Stepwise substitutions in a minibinder against an ImmA/IrrE family metallo-endopeptidase

The target was an ImmA/IrrE family metallo-endopeptidase from an unclassified Cytobacillus.

Target sequence: MSPYEILLSEYEQSIHIKETNLDYDLKGLYHDGKILIDKSITEVNKYCILAEEIGHHFKTVGVIVKQNTLNDIKQENRGREWGYNKIFSLEQLIEAKEAGCLTKYEVIDFLNITEEFYEETIQFYFNKYGKYVHTDNHTIYFEPLNIVRNRDING

Starting binder sequence: GLRAIVDELYEQLKGAKSIVTENRFFRLRRIFRVAVFALTEAEELGSEEYEAKLRRAIRIYRRVYRTAMAKAAAGDDSNNDYDPEADELLR

Co-folded model of the target and the binder:
Amino acid sequence: MSPYEILLSEYEQSIHIKETNLDYDLKGLYHDGKILIDKSITEVNKYCILAEEIGHHFKTVGVIVKQNTLNDIKQENRGREWGYNKIFSLEQLIEAKEAGCLTKYEVIDFLNITEEFYEETIQFYFNKYGKYVHTDNHTIYFEPLNIVRNRDING
Amino acid sequence: GLRAIVDELYEQLKGAKSIVTENRFFRLRRIFRVAVFALTEAEELGSEEYEAKLRRAIRIYRRVYRTAMAKAAAGDDSNNDYDPEADELLR
Repeated sequence: MSPYEILLSEYEQSIHIKETNLDYDLKGLYHDGKILIDKSITEVNKYCILAEEIGHHFKTVGVIVKQNTLNDIKQENRGREWGYNKIFSLEQLIEAKEAGCLTKYEVIDFLNITEEFYEETIQFYFNKYGKYVHTDNHTIYFEPLNIVRNRDING
Repeated sequence: GLRAIVDELYEQLKGAKSIVTENRFFRLRRIFRVAVFALTEAEELGSEEYEAKLRRAIRIYRRVYRTAMAKAAAGDDSNNDYDPEADELLR
């Protein structure tokens, strides 16, 4: 099963997910417990879009049209962050490094994501953590992406 | 429902008189996406009345949004993004 098919199977019992034609060059839409995915895009793209729309299901209020929303940027970021943590987490970056991925394109292939999703997620992590973040055993640099083991850093 | 989405779209068209803040850009984009979602459902149900209303509202939103984005990019804070079609819909 593809990463897309696995993600679909995990959530299809709780979220109504449908592939259909979408106008205005839109790739995915979420409203009130329903996700629409444009059927004409690549499966890798569908995977990234589905992760984002599931994030909106869990993190976004379903009646946005009617709300006087004061923190629209916050709600959008919460939904996007869910998707990043689901399919492009810091832990998955470390897994890619430990599997021998060295370049951006090796990471993209390892995680089964689009270049666009990669760039958005890296920018999000840079805005959140700054130039780098320390984990227990690794340091992750975001511009450019570089993951090093902490014991390999000379003092 | 569809009617509530259309009514909210028309209400939001009133607010495009000045440089759109970052938060307002996100809200307009989210409302547009909900409107296209509603249009997709109206098309599947064969509801020609709501299809027409939603297509018109979406066209107006896109024009107002594009004008506001172009002004923001140019540093123009002029109050000339009035849209007579949008104003007519809100009466």

All structures were modeled, and their implications for binding are predictions that have not been tested experimentally.

Step 1 introduced N23Y in binder helix 2, where N23 packed on target L70 and I73 and hydrogen-bonded to the I73 backbone. The predicted effect was neutral, so the starting design remained the template, the best design so far. Y23 lay against target T69 instead, possibly offsetting the lost contacts.

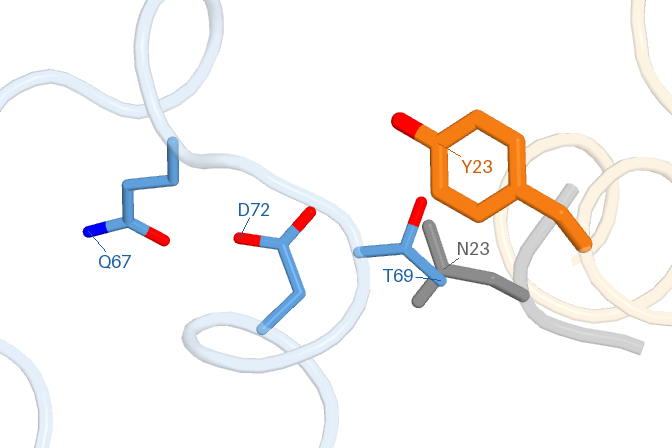
N23Y near target Q67, T69 and D72, with the old binder laid onto the new pose (old side chain gray, new orange, target residues blue). The close-ups each come from a single predicted structure, whose polar contacts are dashed; some don't hold up in repeat predictions, and the text doesn't count them.

Step 2 combined F26V, V34L and V36A in helix 2. F26 had contacted target D72, I73 and E76; V34, target V65; and V36, target Y24, L26 and L29. The set was predicted to stabilize the complex and became the template. V26 kept D72, L34 reached target H31, and A36 only grazed target L26 and L29. Smaller side chains may have let the helix settle better, although no substitution could be credited alone.

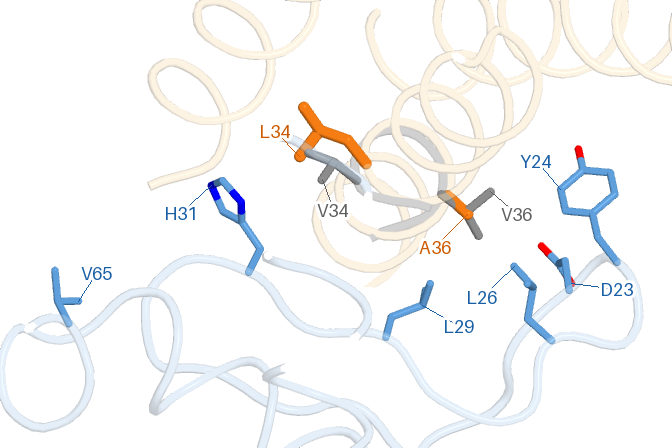
V36A and V34L with target D23, Y24, L26, L29, H31 and V65.

Step 3 tested A36L at that lightly touching alanine. The predicted effect was strongly negative, and the substitution was dropped. Leucine packed on target Y24 and L26, but binder F32 lost target L26 and binder L39 lost Y24. The larger residue probably crowded out its neighbors.

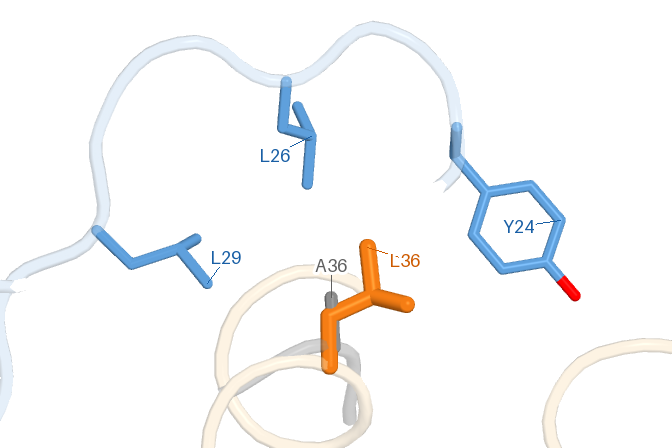
A36L with target Y24, L26 and L29.

Step 4 made V26I, F32Y and R33W. V26 had rested on target D72 and F32 on target Y24 and L26, while R33 packed on target L29, hydrogen-bonded to the G28 backbone and formed a salt bridge with E53. The variant was predicted to destabilize the complex greatly and was discarded. It could not be placed reliably on the target. Tryptophan cannot reproduce arginine's salt bridge, a plausible but unisolated cause.

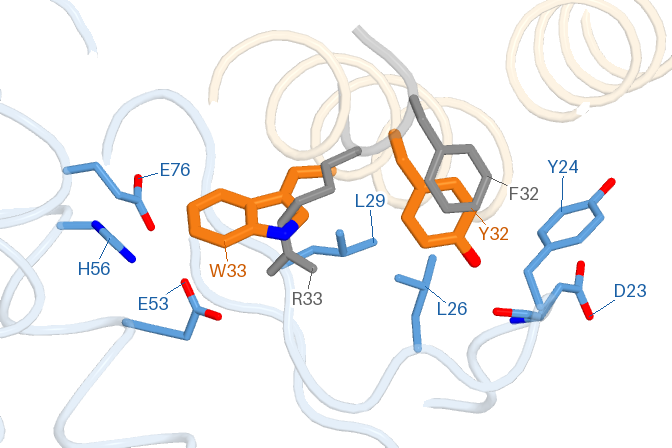
F32Y and R33W, laid onto the template's pose, with target D23, Y24, L26, L29, E53, H56 and E76.

Step 5 joined F32Y, at the same aromatic contact, with E8R and R55S. E8 in helix 1 had hydrogen-bonded to target H31, and R55 in helix 3 had paired with target D23. A large negative effect was predicted, leaving the template unchanged. R8 and S55 made no persistent contact, and Y32 retained only Y24. Either the lost polar interactions or the added hydroxyl could have been responsible.

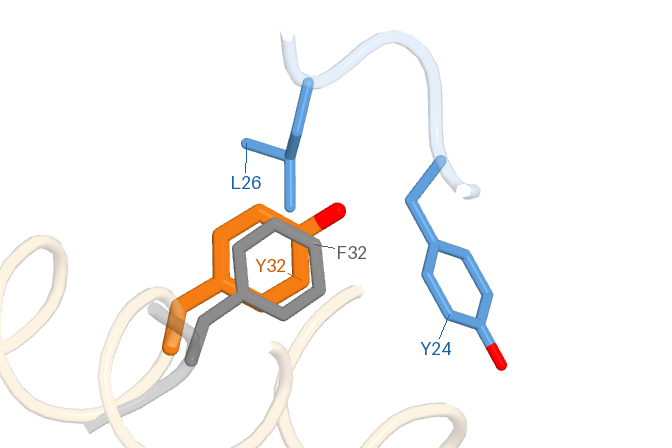
F32Y with target Y24 and L26.

Step 6 reversed charges with K17E in helix 1 and E48K in helix 3, neither site being in steady contact with the target. The predicted effect was positive, and both were carried forward. The new residues also stayed off the interface. Binder R30 and E85 gained salt bridges to target E76 and R80, respectively, while binder R27 lost its bridge to target D72. These indirect changes did not clearly explain the gain.

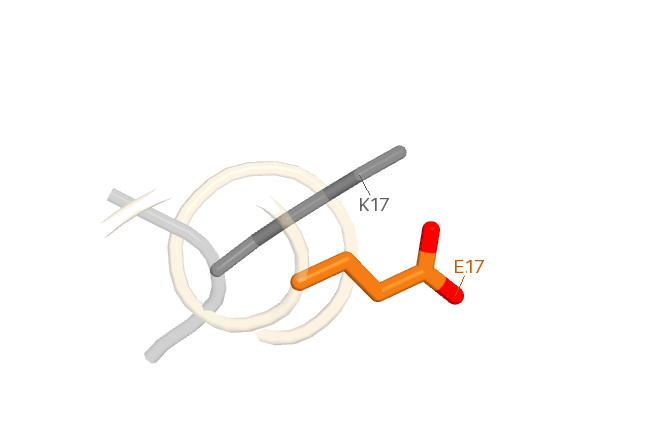
K17E, with no target residue near enough to be drawn.

In step 7, L34Q replaced the leucine packed against target H31. This was predicted to destabilize the complex markedly and was not kept. Glutamine scarcely reached H31, suggesting that the face of this histidine ring was better served by a nonpolar partner.

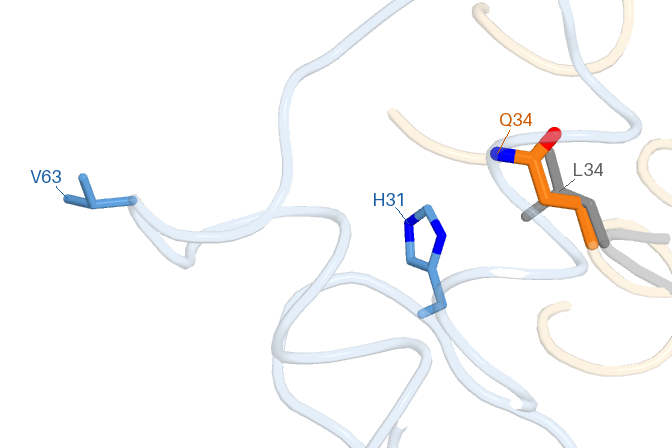
L34Q with target H31 and V63.

Step 8 paired E43G with E85K. E43 had sat near the like-charged target D23, and E85 in helix 4 had bridged to target R80. The predicted effect was strongly negative, and the template stood. Neither replacement held a target contact. Lysine could not pair with R80, and glycine may have weakened helix 2, outweighing any relief of repulsion.

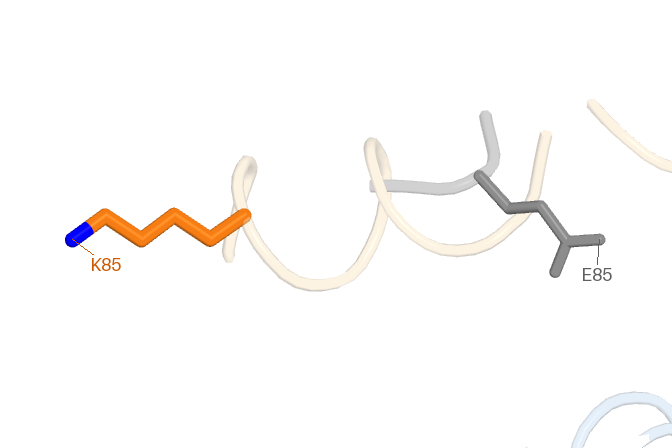
E85K, with the old binder laid onto the new pose and no target residue near enough to be drawn.

Step 9 removed the same charge beside target D23 through E43N, together with I31M at a site without steady target contact. Predicted stability was essentially unchanged, and neither was adopted. N43 brushed D23, M31 stayed off the target, and binder R55 engaged target D23 and Y24. Losing the E43 charge thus appeared tolerable and was unlikely to explain step 8 by itself.

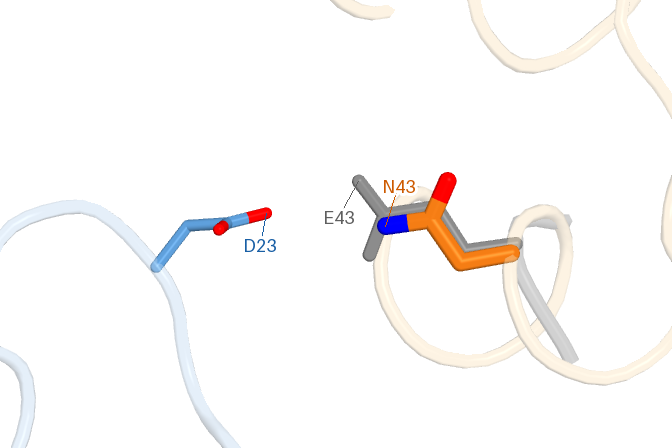
E43N with target D23.

Step 10 introduced A38F in helix 2, where alanine had no lasting target contact. The substitution was predicted to stabilize the complex substantially, giving a new template. F38 packed on target H31 and the pose shifted. In helix 1, R3 now formed a salt bridge with target D23, while V6 packed on and D7 hydrogen-bonded to target Y24. Binder R29 lost its bridge to target E76. The aromatic ring probably filled unused space beside H31 and favored an orientation that recruited more of helix 1.

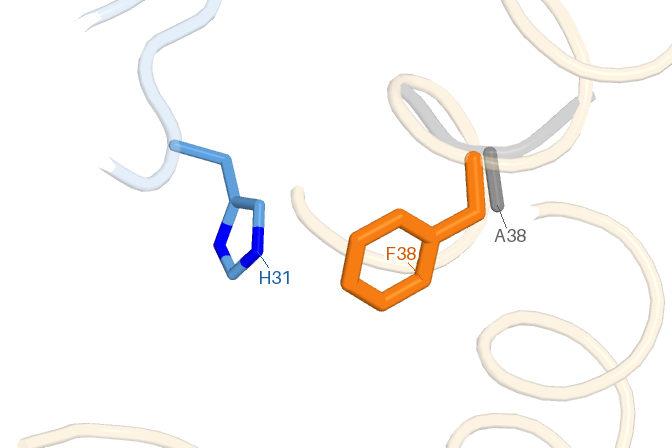
A38F with target H31.

Step 11 tested E22L, at a helix 2 glutamate lying against target I73. No appreciable effect was predicted, so the template was retained. Leucine made the same contact, which apparently needed neither a charge nor greater hydrophobicity.

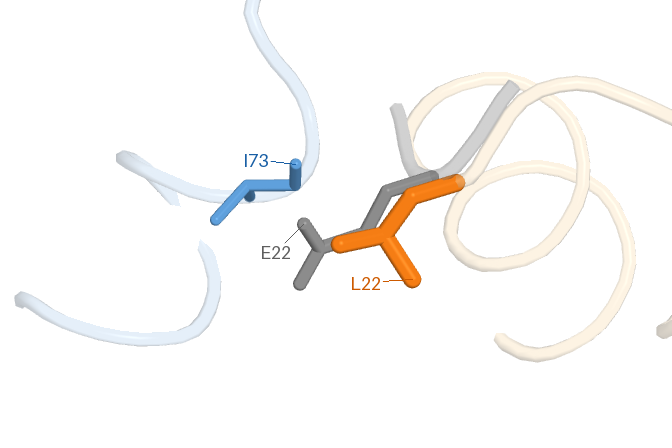
E22L with target I73.

Step 12 comprised N23Q, V26Y and Y65R. N23 had packed on target N71, D72 and I73, hydrogen-bonding to the latter two; V26 had touched D72 and I73; and Y65 had no steady contact. The predicted effect was negative, and the set was rejected. Q23 hydrogen-bonded to N71 instead, both Q23 and Y26 kept I73 but lost D72, and R65 remained unengaged. The longer side chains may have fitted this patch less closely.

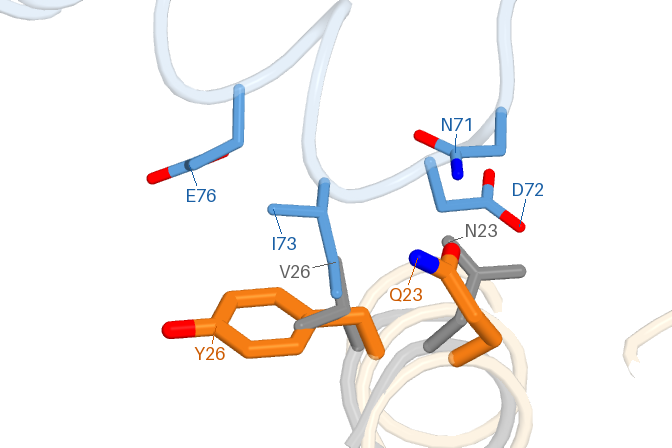
N23Q and V26Y with target N71, D72, I73 and E76.

Step 13 made F37Y and L90H. F37 had nestled among target L29, Y30, H31, K34 and L36, whereas L90 in helix 4 only skimmed target D72. Considerable destabilization of the complex was predicted, and both were discarded. Y37 lost Y30, H90 grazed target D25 and K27, and the pose moved, separating binder R3, V6 and D7 from target D23 and Y24. The site may have had no room for a hydroxyl, though F37Y was not tested alone.

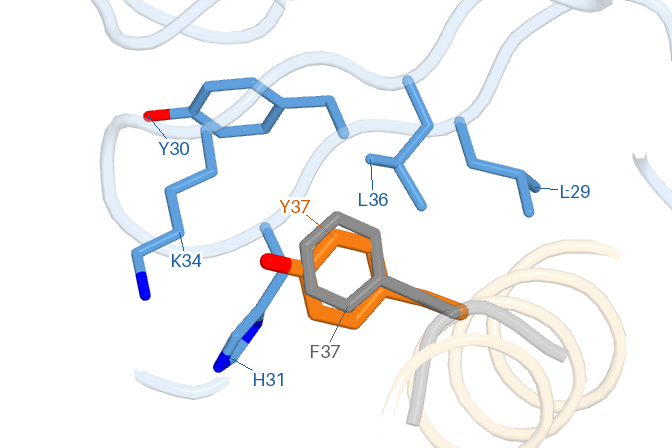
F37Y with target L29, Y30, H31, K34 and L36.

Step 14 combined R3H and E44Y. R3 had paired with target D23, while E44 in helix 2 bridged to target K18 and hydrogen-bonded to T20. The pair had a strongly negative predicted effect and was not retained. Neither new residue held the target, and helix 1 lost target Y24 as the pose shifted. Removing complementary charges likely loosened this edge of the interface.

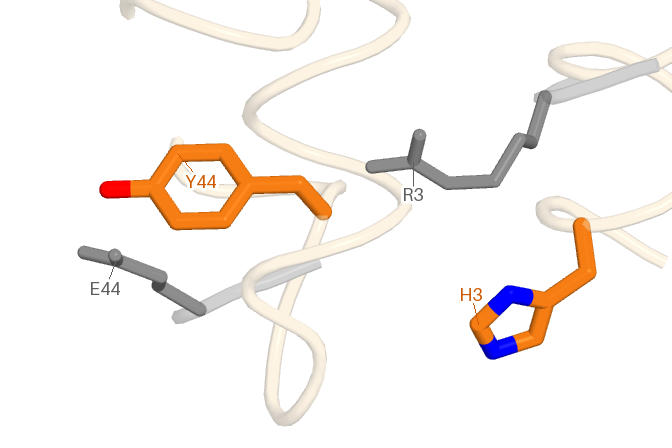
E44Y and R3H, with the old binder laid onto the new pose and no target residue near enough to be drawn.

Step 15 introduced E22V, R33H and E44N. E22 had touched target I73; R33, target G28, L29 and E53; and E44, target K18 and T20. These were predicted to destabilize the complex severely and were rejected. V22 kept I73, H33 kept only L29, and N44 disengaged, while a shift in pose again cost the helix 1 contacts with target D23 and Y24. Since position 22 had tolerated leucine, the lost salt bridges were the likelier cause.

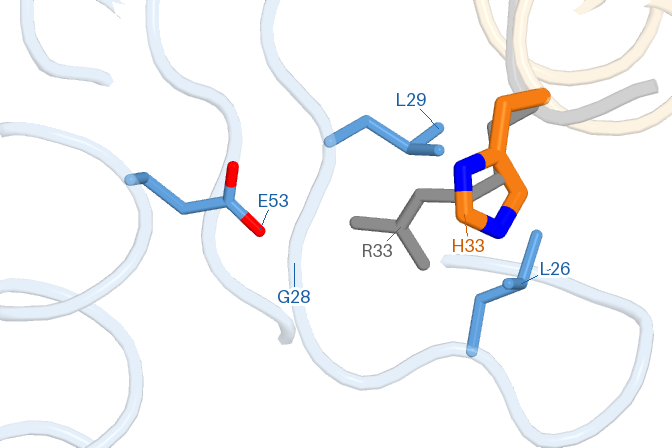
R33H with target L26, G28, L29 and E53.

The best design was the step 10 template, carrying K17E, F26V, V34L, V36A, A38F and E48K. Its interface was modeled with confidence, and it was predicted to form a far more stable complex than the starting binder.

Final binder sequence: GLRAIVDELYEQLKGAESIVTENRFVRLRRIFRLAAFFLTEAEELGSKEYEAKLRRAIRIYRRVYRTAMAKAAAGDDSNNDYDPEADELLR

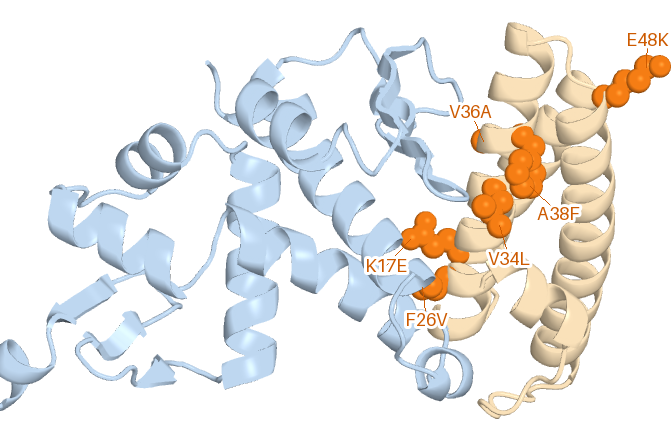
The final complex, with the target pale blue, the binder pale orange and side chains that differ from the start as orange spheres.

Overall, the predictions favored a nonpolar center on binder helix 2: L34 and aromatic F38 against target H31, F37 in the site extending from target L29 to L36, F32 on target Y24, and a small residue at position 36. The evidence was most direct at binder positions 34, 36 and 38, each of which was changed alone. Around this center, the favored design matched charges, pairing binder R3 with target D23, R33 with E53, R27 and R30 with D72, E41 with K18 and K34, and E44 with K18. Binder V6, D7 and Y10 engaged target Y24, compact N23 and V26 met target D72 and I73, and position 22 was permissive. The predictions argued against leucine at binder position 36 and glutamine at 34 and, less certainly because these substitutions came in groups, against tyrosine at 32 or 37 and removal of the charges at 3, 33 or 44.